Engineer: The target is sarcosine oxidase subunit gamma from Halieaceae, possibly just one domain of it.

Target sequence: MDKQSAAKTLNGAIVGRQHVRVAENTGWALLRLQAFHRSPGAVDNLSQRLGMCLPAAGETIVEDGRRWFWSAPGEWVIAVPAEAGGDTARALREELDGQFIVMSVITDSRVVLDCSGEDARNVLARGSTVDFHPARFGIGQCLNTRFAGVPVMIAQLEEGAFLLFADRSVAAYLRDWFEVSSVTS

Starting minibinder sequence: EIDEALADEAIEYLNELMGQPLYLDEDNFEEIEDDLYYIQVISDNDIIYNFYLIYEDGKFKLAA

Predicted starting complex, target first:
């Protein structure tokens, strides 16, 4: 199969095969929230200020129409529909006005890939030693891993449907990787 | 270049904290502001963890 030739589409499709589909997802605006505190209570303070339980390590949750992904201790990624990104950023800056909380709009610095299909887990397993078996990586879970040699956050939002978040600079590399790796040898 | 001795101290602290071997991932260890450090580590099974650490009185602690 001739990858990336004249078949590039405006909808971001990378691989459209009967057993696995990979496509760029442009429907999200992404925000990063970092709590830089010198005490262990920083996360509790953030939780109280927002009036919500923040996702624990390895979790992704939805709260008040915003999807939260745990990324690191004291760091979360928040996804909202792309058209709501500006309003969400403004609302959060007002709500979280404080010296030790940093919010960044990261929409343009990330590529987001959808990966789904009956062989999606097998394809993902070629890029990482993480156990993607349904009993070990379920709906509502996310993690950061070195995937295909680059840092990627991987999440499962629905059964058999995965999101991958990576630096925009590796988007072409990951597209090429999926083209090769989705062809079972 | 990074301060390799200080990075080794941070890794030793994190190995004890997490109860598992962790390795500095691609020299990702930097001082963000006075005595506040960012570090990215990777486990034997390719899980990446990011930490913010405070260096105080000759030792690291978690900054959350």
């Amino acid at each position: 199969m001739d990858k990336q030739s004249a078949a590039k589409t405006l909808n971001g499709a990378i691989v459209g095969r009967q057993h696995v589909r990979v496509a760029e997802n442009t429907g999200w605006a992404l925000l990063r929230l970092q709590a830089f505190h010198r005490s262990p209570g920083a996360v509790d303070n953030l939780s109280q200020r927002l009036g919500m339980c923040l996702p624990a390590a390895g979790e992704t949750i939805v709260e008040d129409g915003r999807r939260w992904f745990w990324s690191a201790p004291g760091e979360w990624v928040i996804a909202v529909p792309a058209e709501a990104g500006g309003d969400t950023a403004r609302a959060l800056r007002e709500e979280l006005d404080g010296q030790f909380i940093v919010m960044s709009v990261i929409t343009d610095s990330r590529v987001v890939l959808d990966c789904s299909g009956e062989d999606a887990r097998n394809v993902l397993a070629r890029g990482s030693t993480v156990d993607f078996h349904p009993a070990r990586f379920g709906i509502g879970q996310c993690l950061n891993t070195r995937f295909a040699g680059v840092p990627v956050m991987i999440a499962q939002l629905e059964e058999g449907a995965f999101l991958l978040f990576a630096d925009r600079s590796v988007a072409a590399y990951l597209r090429d990787w999926f083209e090769v790796s989705s062809v079972t040898s | 270049e990074i301060d390799e001795a200080l990075a080794d101290e941070a890794i030793e602290y994190l190995n004890e904290l997490m109860g598992q071997p962790l390795y500095l991932d691609e020299d990702n260890f930097e001082e963000i502001e006075d005595d506040l450090y960012y570090i990215q580590v990777i486990s034997d099974n390719d899980i990446i963890y990011n930490f913010y650490l405070i260096y105080e009185d000759g030792k690291f602690k978690l900054a959350a």

Analyst: Every structure and every effect on binding here is computed rather than measured.

Engineer: The first candidate swaps K to P at binder position 61, a strand residue that only grazes the target's R38. What happens?

Analyst: It is a poorer predicted binder, so the starting design remains the reference. No reliable bound arrangement emerges, perhaps because proline lacks the backbone NH that strand pairing uses.

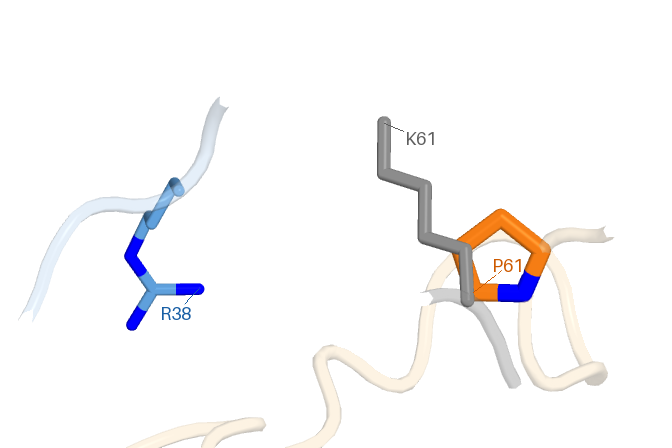
K to P at position 61, overlaid on the earlier pose near target R38, with the old side chain gray, the new one orange and target residues blue. Each close-up shows one of several predicted models, with close polar atoms joined by dashes; the text goes by what most predictions agree on, which may be fewer bonds.

Engineer: What about E to D at position 26, L to I at 36 and K to R at 61? E26 forms a salt bridge with target R146, while L36 and K61 brush target R38.

Analyst: The trio outperforms in silico and becomes the reference. D26 keeps the salt bridge, I36 rests against target F36, and R61 hydrogen-bonds to the backbone of target R38. Either new contact could help, but no swap can be credited alone.

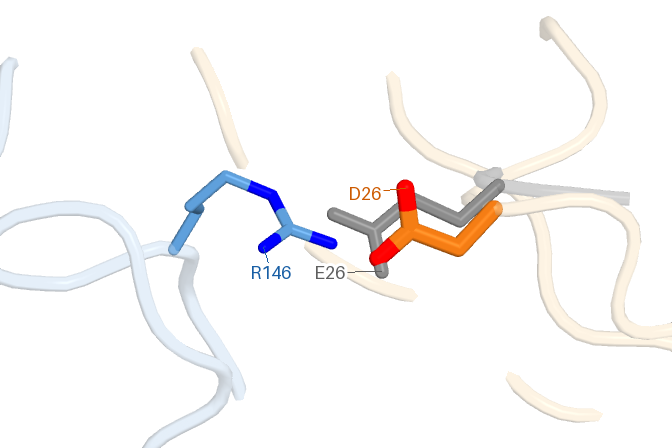
E to D at position 26, beside target R146.

Engineer: Now Q to R at position 40, A to F at 63 and A to V at 64. Q40 skims target R146 and P151, A63 shares a backbone hydrogen bond with target H37, and A64 lightly touches target A35, V43, P73 and G74.

Analyst: This is computed to be strongly unfavorable, and its placement is uncertain. Extra bulk at the tail or positive charge near R146 might be responsible.

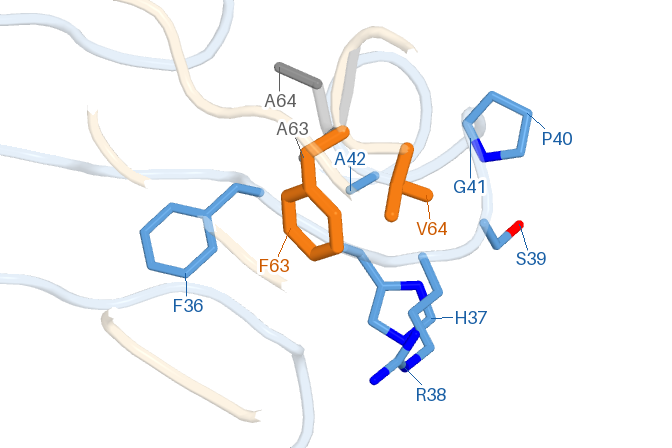
A to F at position 63 and A to V at 64, overlaid on the earlier pose near target F36 through A42.

Engineer: And I to W at position 47, I to Q at 48 and Y to W at 52? I47 grazes target V130, N144 and T145. I48 pairs backbones with target N144 and packs against N144, T145, R146 and P151. Y52 hydrogen-bonds to target Q34 and E75 and leans on F36 and E75.

Analyst: It is a much poorer predicted binder, with no dependable bound model. Giving up both isoleucine's nonpolar packing and tyrosine's hydroxyl could be costly, though the effects can't be separated.

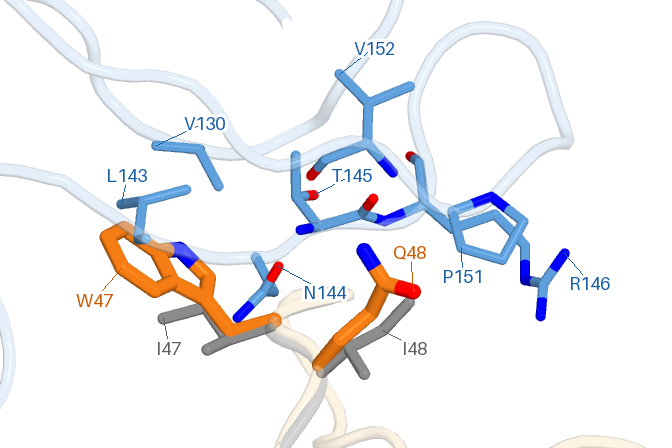
I to W at position 47 and I to Q at 48, overlaid on the earlier pose near target V130, N144, T145, R146 and P151.

Engineer: Take I to V at position 42, a strand residue lying against target R146.

Analyst: It underperforms badly in silico, and the binder finds no convincing position. Valine is just one carbon shorter, which suggests that isoleucine's reach toward the arginine matters.

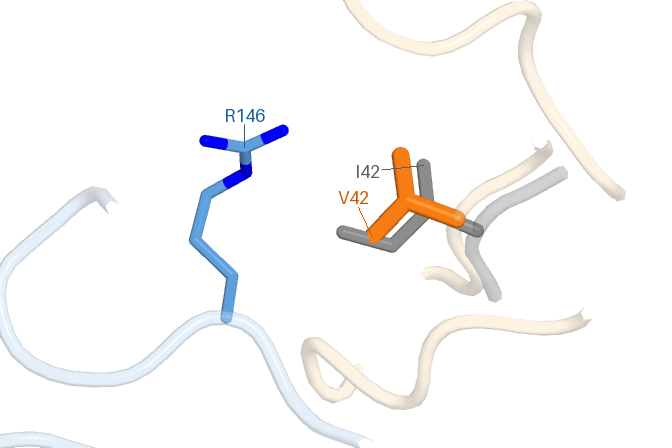
I to V at position 42, beside target R146.

Engineer: How about E to Y at position 56, where the strand glutamate just brushes target R38?

Analyst: That is predicted to diminish binding. Y56 makes no lasting target contact, and although binder I36 now packs against R38, binder R61 loses its hydrogen bond there. Removing a negative charge near that arginine may also hurt.

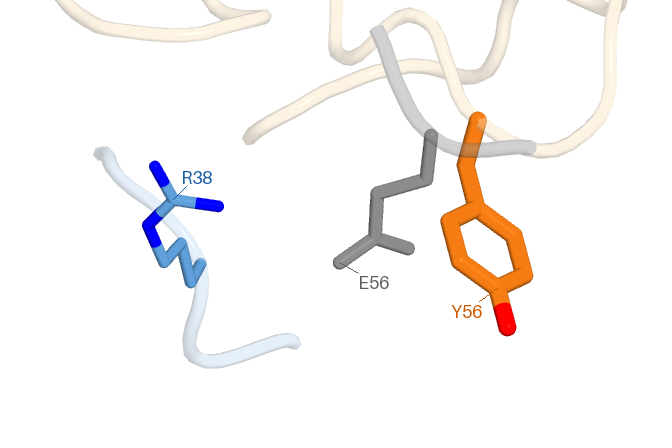
E to Y at position 56, near target R38.

Engineer: Next is A to T at position 63, the loop residue whose backbone bonds to that of target H37.

Analyst: The swap is computed to be highly unfavorable, leaving no trustworthy complex. Phenylalanine here also came with a large drop, so this close backbone approach may need a small side chain.

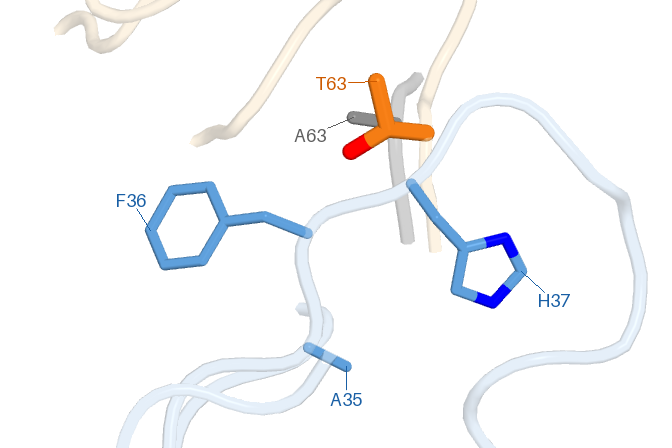
A to T at position 63, near target A35, F36 and H37.

Engineer: What does Q to E at position 40 do? The strand glutamine makes slight contact with target R146 and P151.

Analyst: It is predicted to diminish binding sharply, and the docking becomes uncertain. An acid near arginine might seem attractive, and the old contacts don't explain the loss. Neither charge tried here has done well, though arginine came with other swaps.

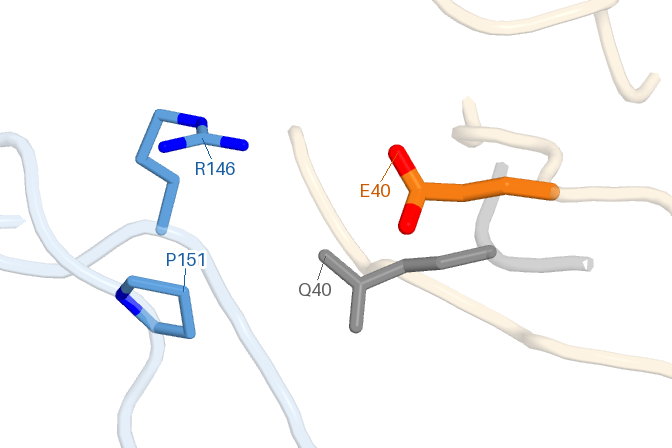
Q to E at position 40, near target R146 and P151.

Engineer: Consider I to T at position 48, which nestles against target N144, T145, R146 and P151.

Analyst: The candidate is a far poorer predicted binder, without a credible bound arrangement. Threonine keeps the branching but is smaller and polar, so this patch probably needs nonpolar packing.

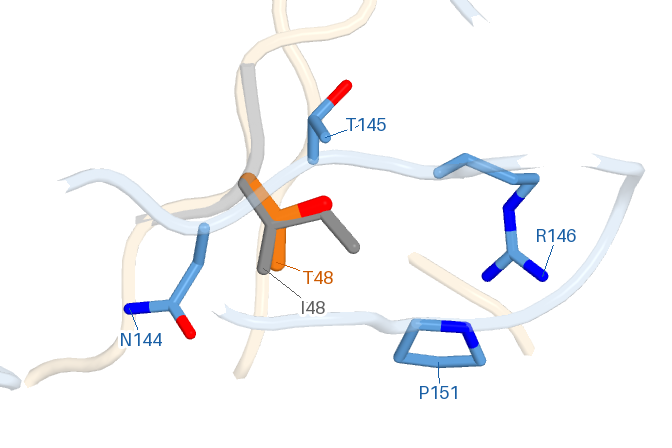
I to T at position 48, overlaid on the earlier pose by target N144, T145, R146 and P151.

Engineer: And E to K at position 9, a helix residue with no persistent target contact?

Analyst: This is computed to be favorable and becomes the reference. K9 has no lasting target contact either, so contacts offer no explanation. Easing repulsion within the very acidic binder is one possibility.

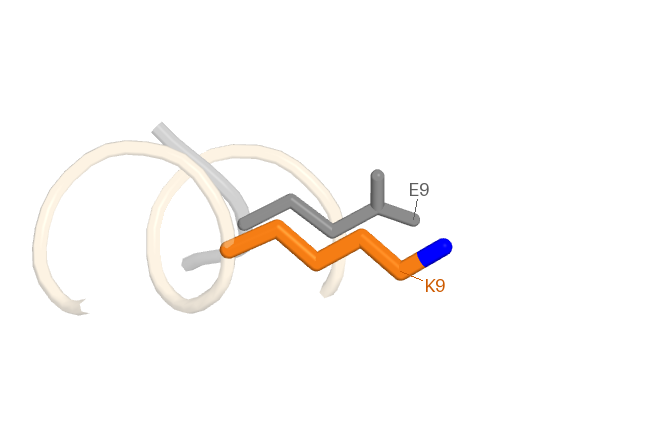
E to K at position 9, with no target residue near enough to draw.

Engineer: Then I to V at position 54, a strand residue resting on target R38.

Analyst: It outperforms in silico and is carried forward. V54 still rests on R38, and binder R61 gains packing against target P40. The smaller side chain may let this region settle closer.

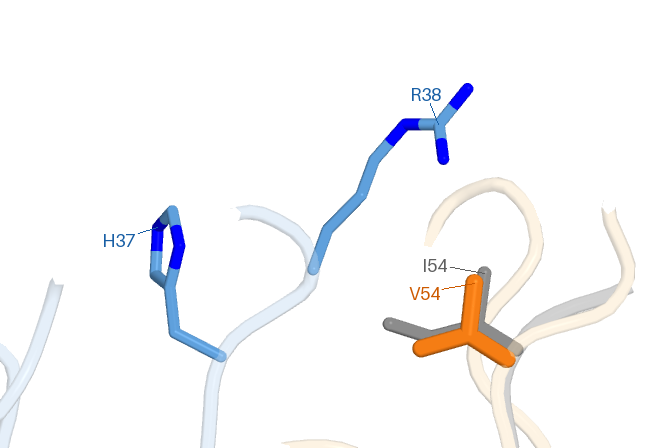
I to V at position 54, near target H37 and R38.

Engineer: What about A to F at position 64? That terminal alanine now lightly touches target A35 and F36.

Analyst: It underperforms by a wide margin in silico. F64 packs against target V43, P73 and G74, but binder Y52 stops packing against target E75. Added bulk may disturb the neighboring fit, consistent with the earlier candidate carrying valine here.

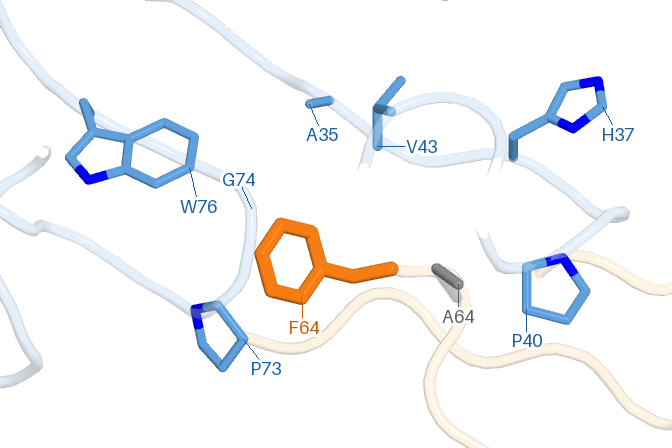
A to F at position 64, near target A35, V43, P73 and G74.

Engineer: Now F to Y at position 51, whose ring lies against target P73.

Analyst: That is predicted to boost binding, giving a new reference. Y51 keeps the ring against proline, a commonly favorable pairing. No new target hydrogen bond appears, so the contacts leave the gain unexplained.

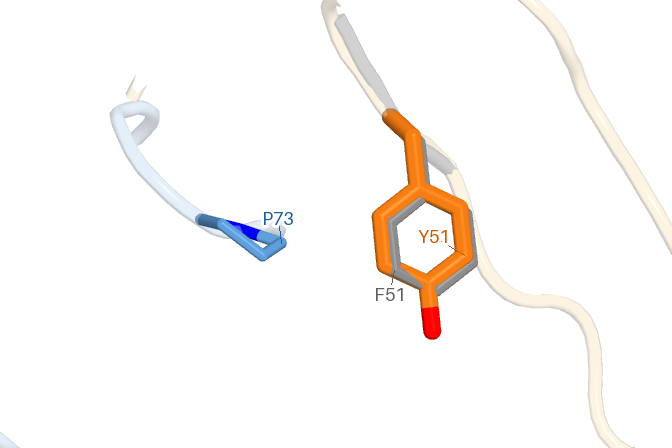
F to Y at position 51, beside target P73.

Engineer: Suppose we combine E to Y at position 4, D to E at 34 and R to K at 61. E4 has no regular target contact, D34's backbone hydrogen-bonds to target R38, and R61 bonds to R38's backbone and packs against target P40.

Analyst: The combination is computed to be very unfavorable. Y4 makes no lasting contact, E34 keeps the bond, and binder I36 gains packing against target H37. K61 loses both of arginine's contacts, a plausible but unisolated cause.

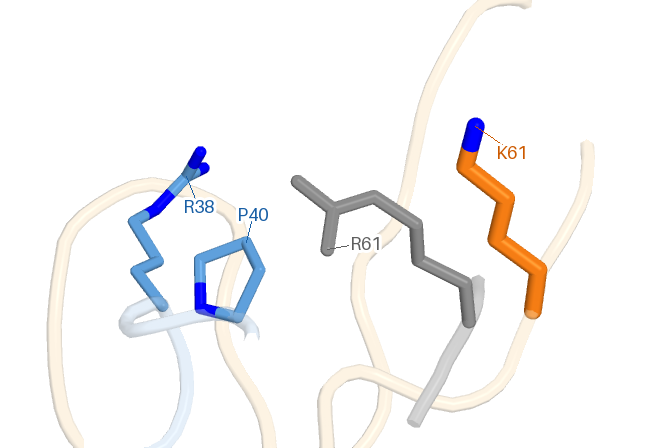
R to K at position 61, near target R38 and P40.

Engineer: How does I to Y at position 48 fare, replacing the side chain packed against target N144, T145, R146 and P151?

Analyst: It is predicted to diminish binding greatly, with no clear placement. Alongside the threonine and glutamine candidates, this suggests the site needs both isoleucine's size and its nonpolar character.

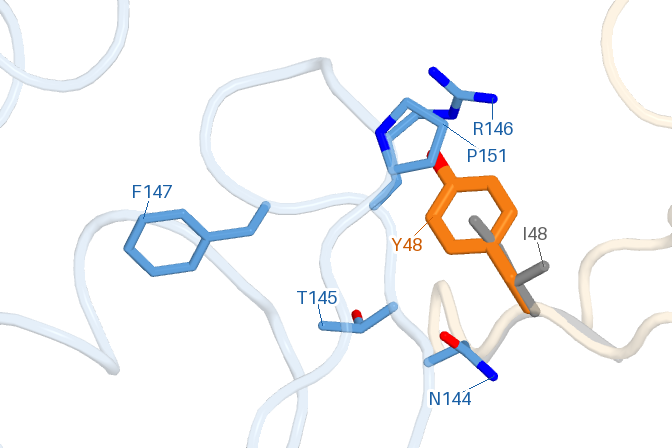
I to Y at position 48, overlaid on the earlier pose by target N144 through F147 and P151.

Engineer: And I to V at position 47, V to I at 54 and R to K at 61? I47 grazes target V130, N144 and T145, V54 rests on target R38, and R61 holds target R38 and P40.

Analyst: This candidate is a much poorer predicted binder. V47 and I54 retain their contacts and binder E56 gains a salt bridge with R38, but K61 again loses its hold. That points toward arginine's value, although the favorable swap at 54 is also undone.

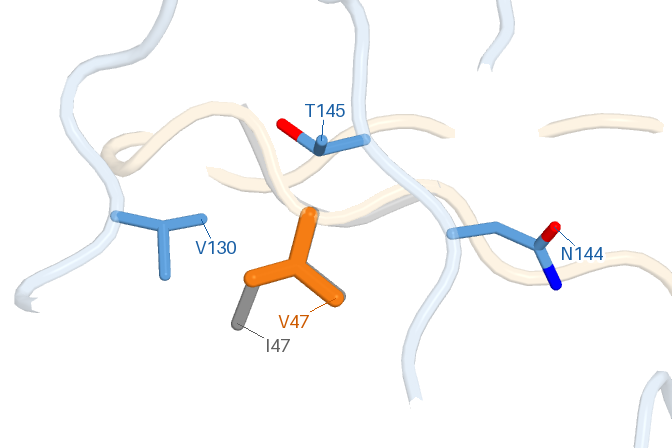
I to V at position 47, near target V130, N144 and T145.

Engineer: Which design is best overall?

Analyst: The reference carrying K9, D26, I36, Y51, V54 and R61. It is a far better predicted binder than the start, with a confidently modelled interface.

Final sequence: EIDEALADKAIEYLNELMGQPLYLDDDNFEEIEDDIYYIQVISDNDIIYNYYLVYEDGKFRLAA

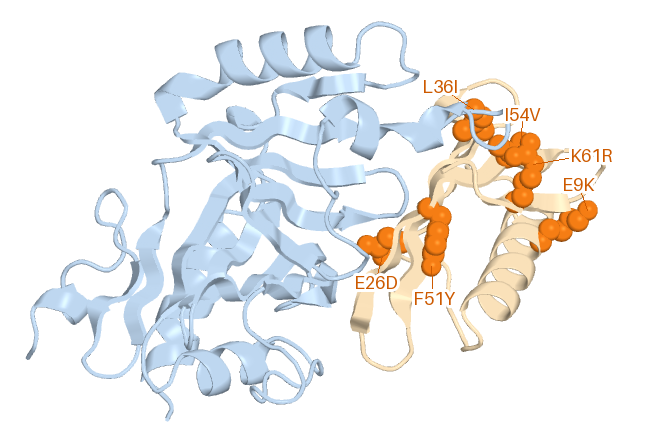
The final complex, with the target pale blue, the binder pale orange and side chains that differ from the start as orange spheres.

Engineer: So what does this target want from a binder?

Analyst: Around target R146, the predictions favor acids at binder positions 25 and 26, isoleucine at 42 and 48, and neutral glutamine at 40. Binder N45, D46 and I48 supply hydrogen bonds to target T129 and the N144 to R146 strand.

Around target F36 and R38, the best model uses isoleucine at binder positions 32 and 36, valine at 54, a backbone bond from D34, a salt bridge from D35, and arginine at 61 reaching R38 and P40. Between these patches, tyrosine at binder position 51 covers target P73, and tyrosine at 52 hydrogen-bonds to target Q34 and E75.

The predictions argue against enlarging the binder's alanines at 63 and 64, shortening I42, making position 48 polar or bulky, charging position 40, replacing E56 with tyrosine, or putting proline or probably lysine at 61.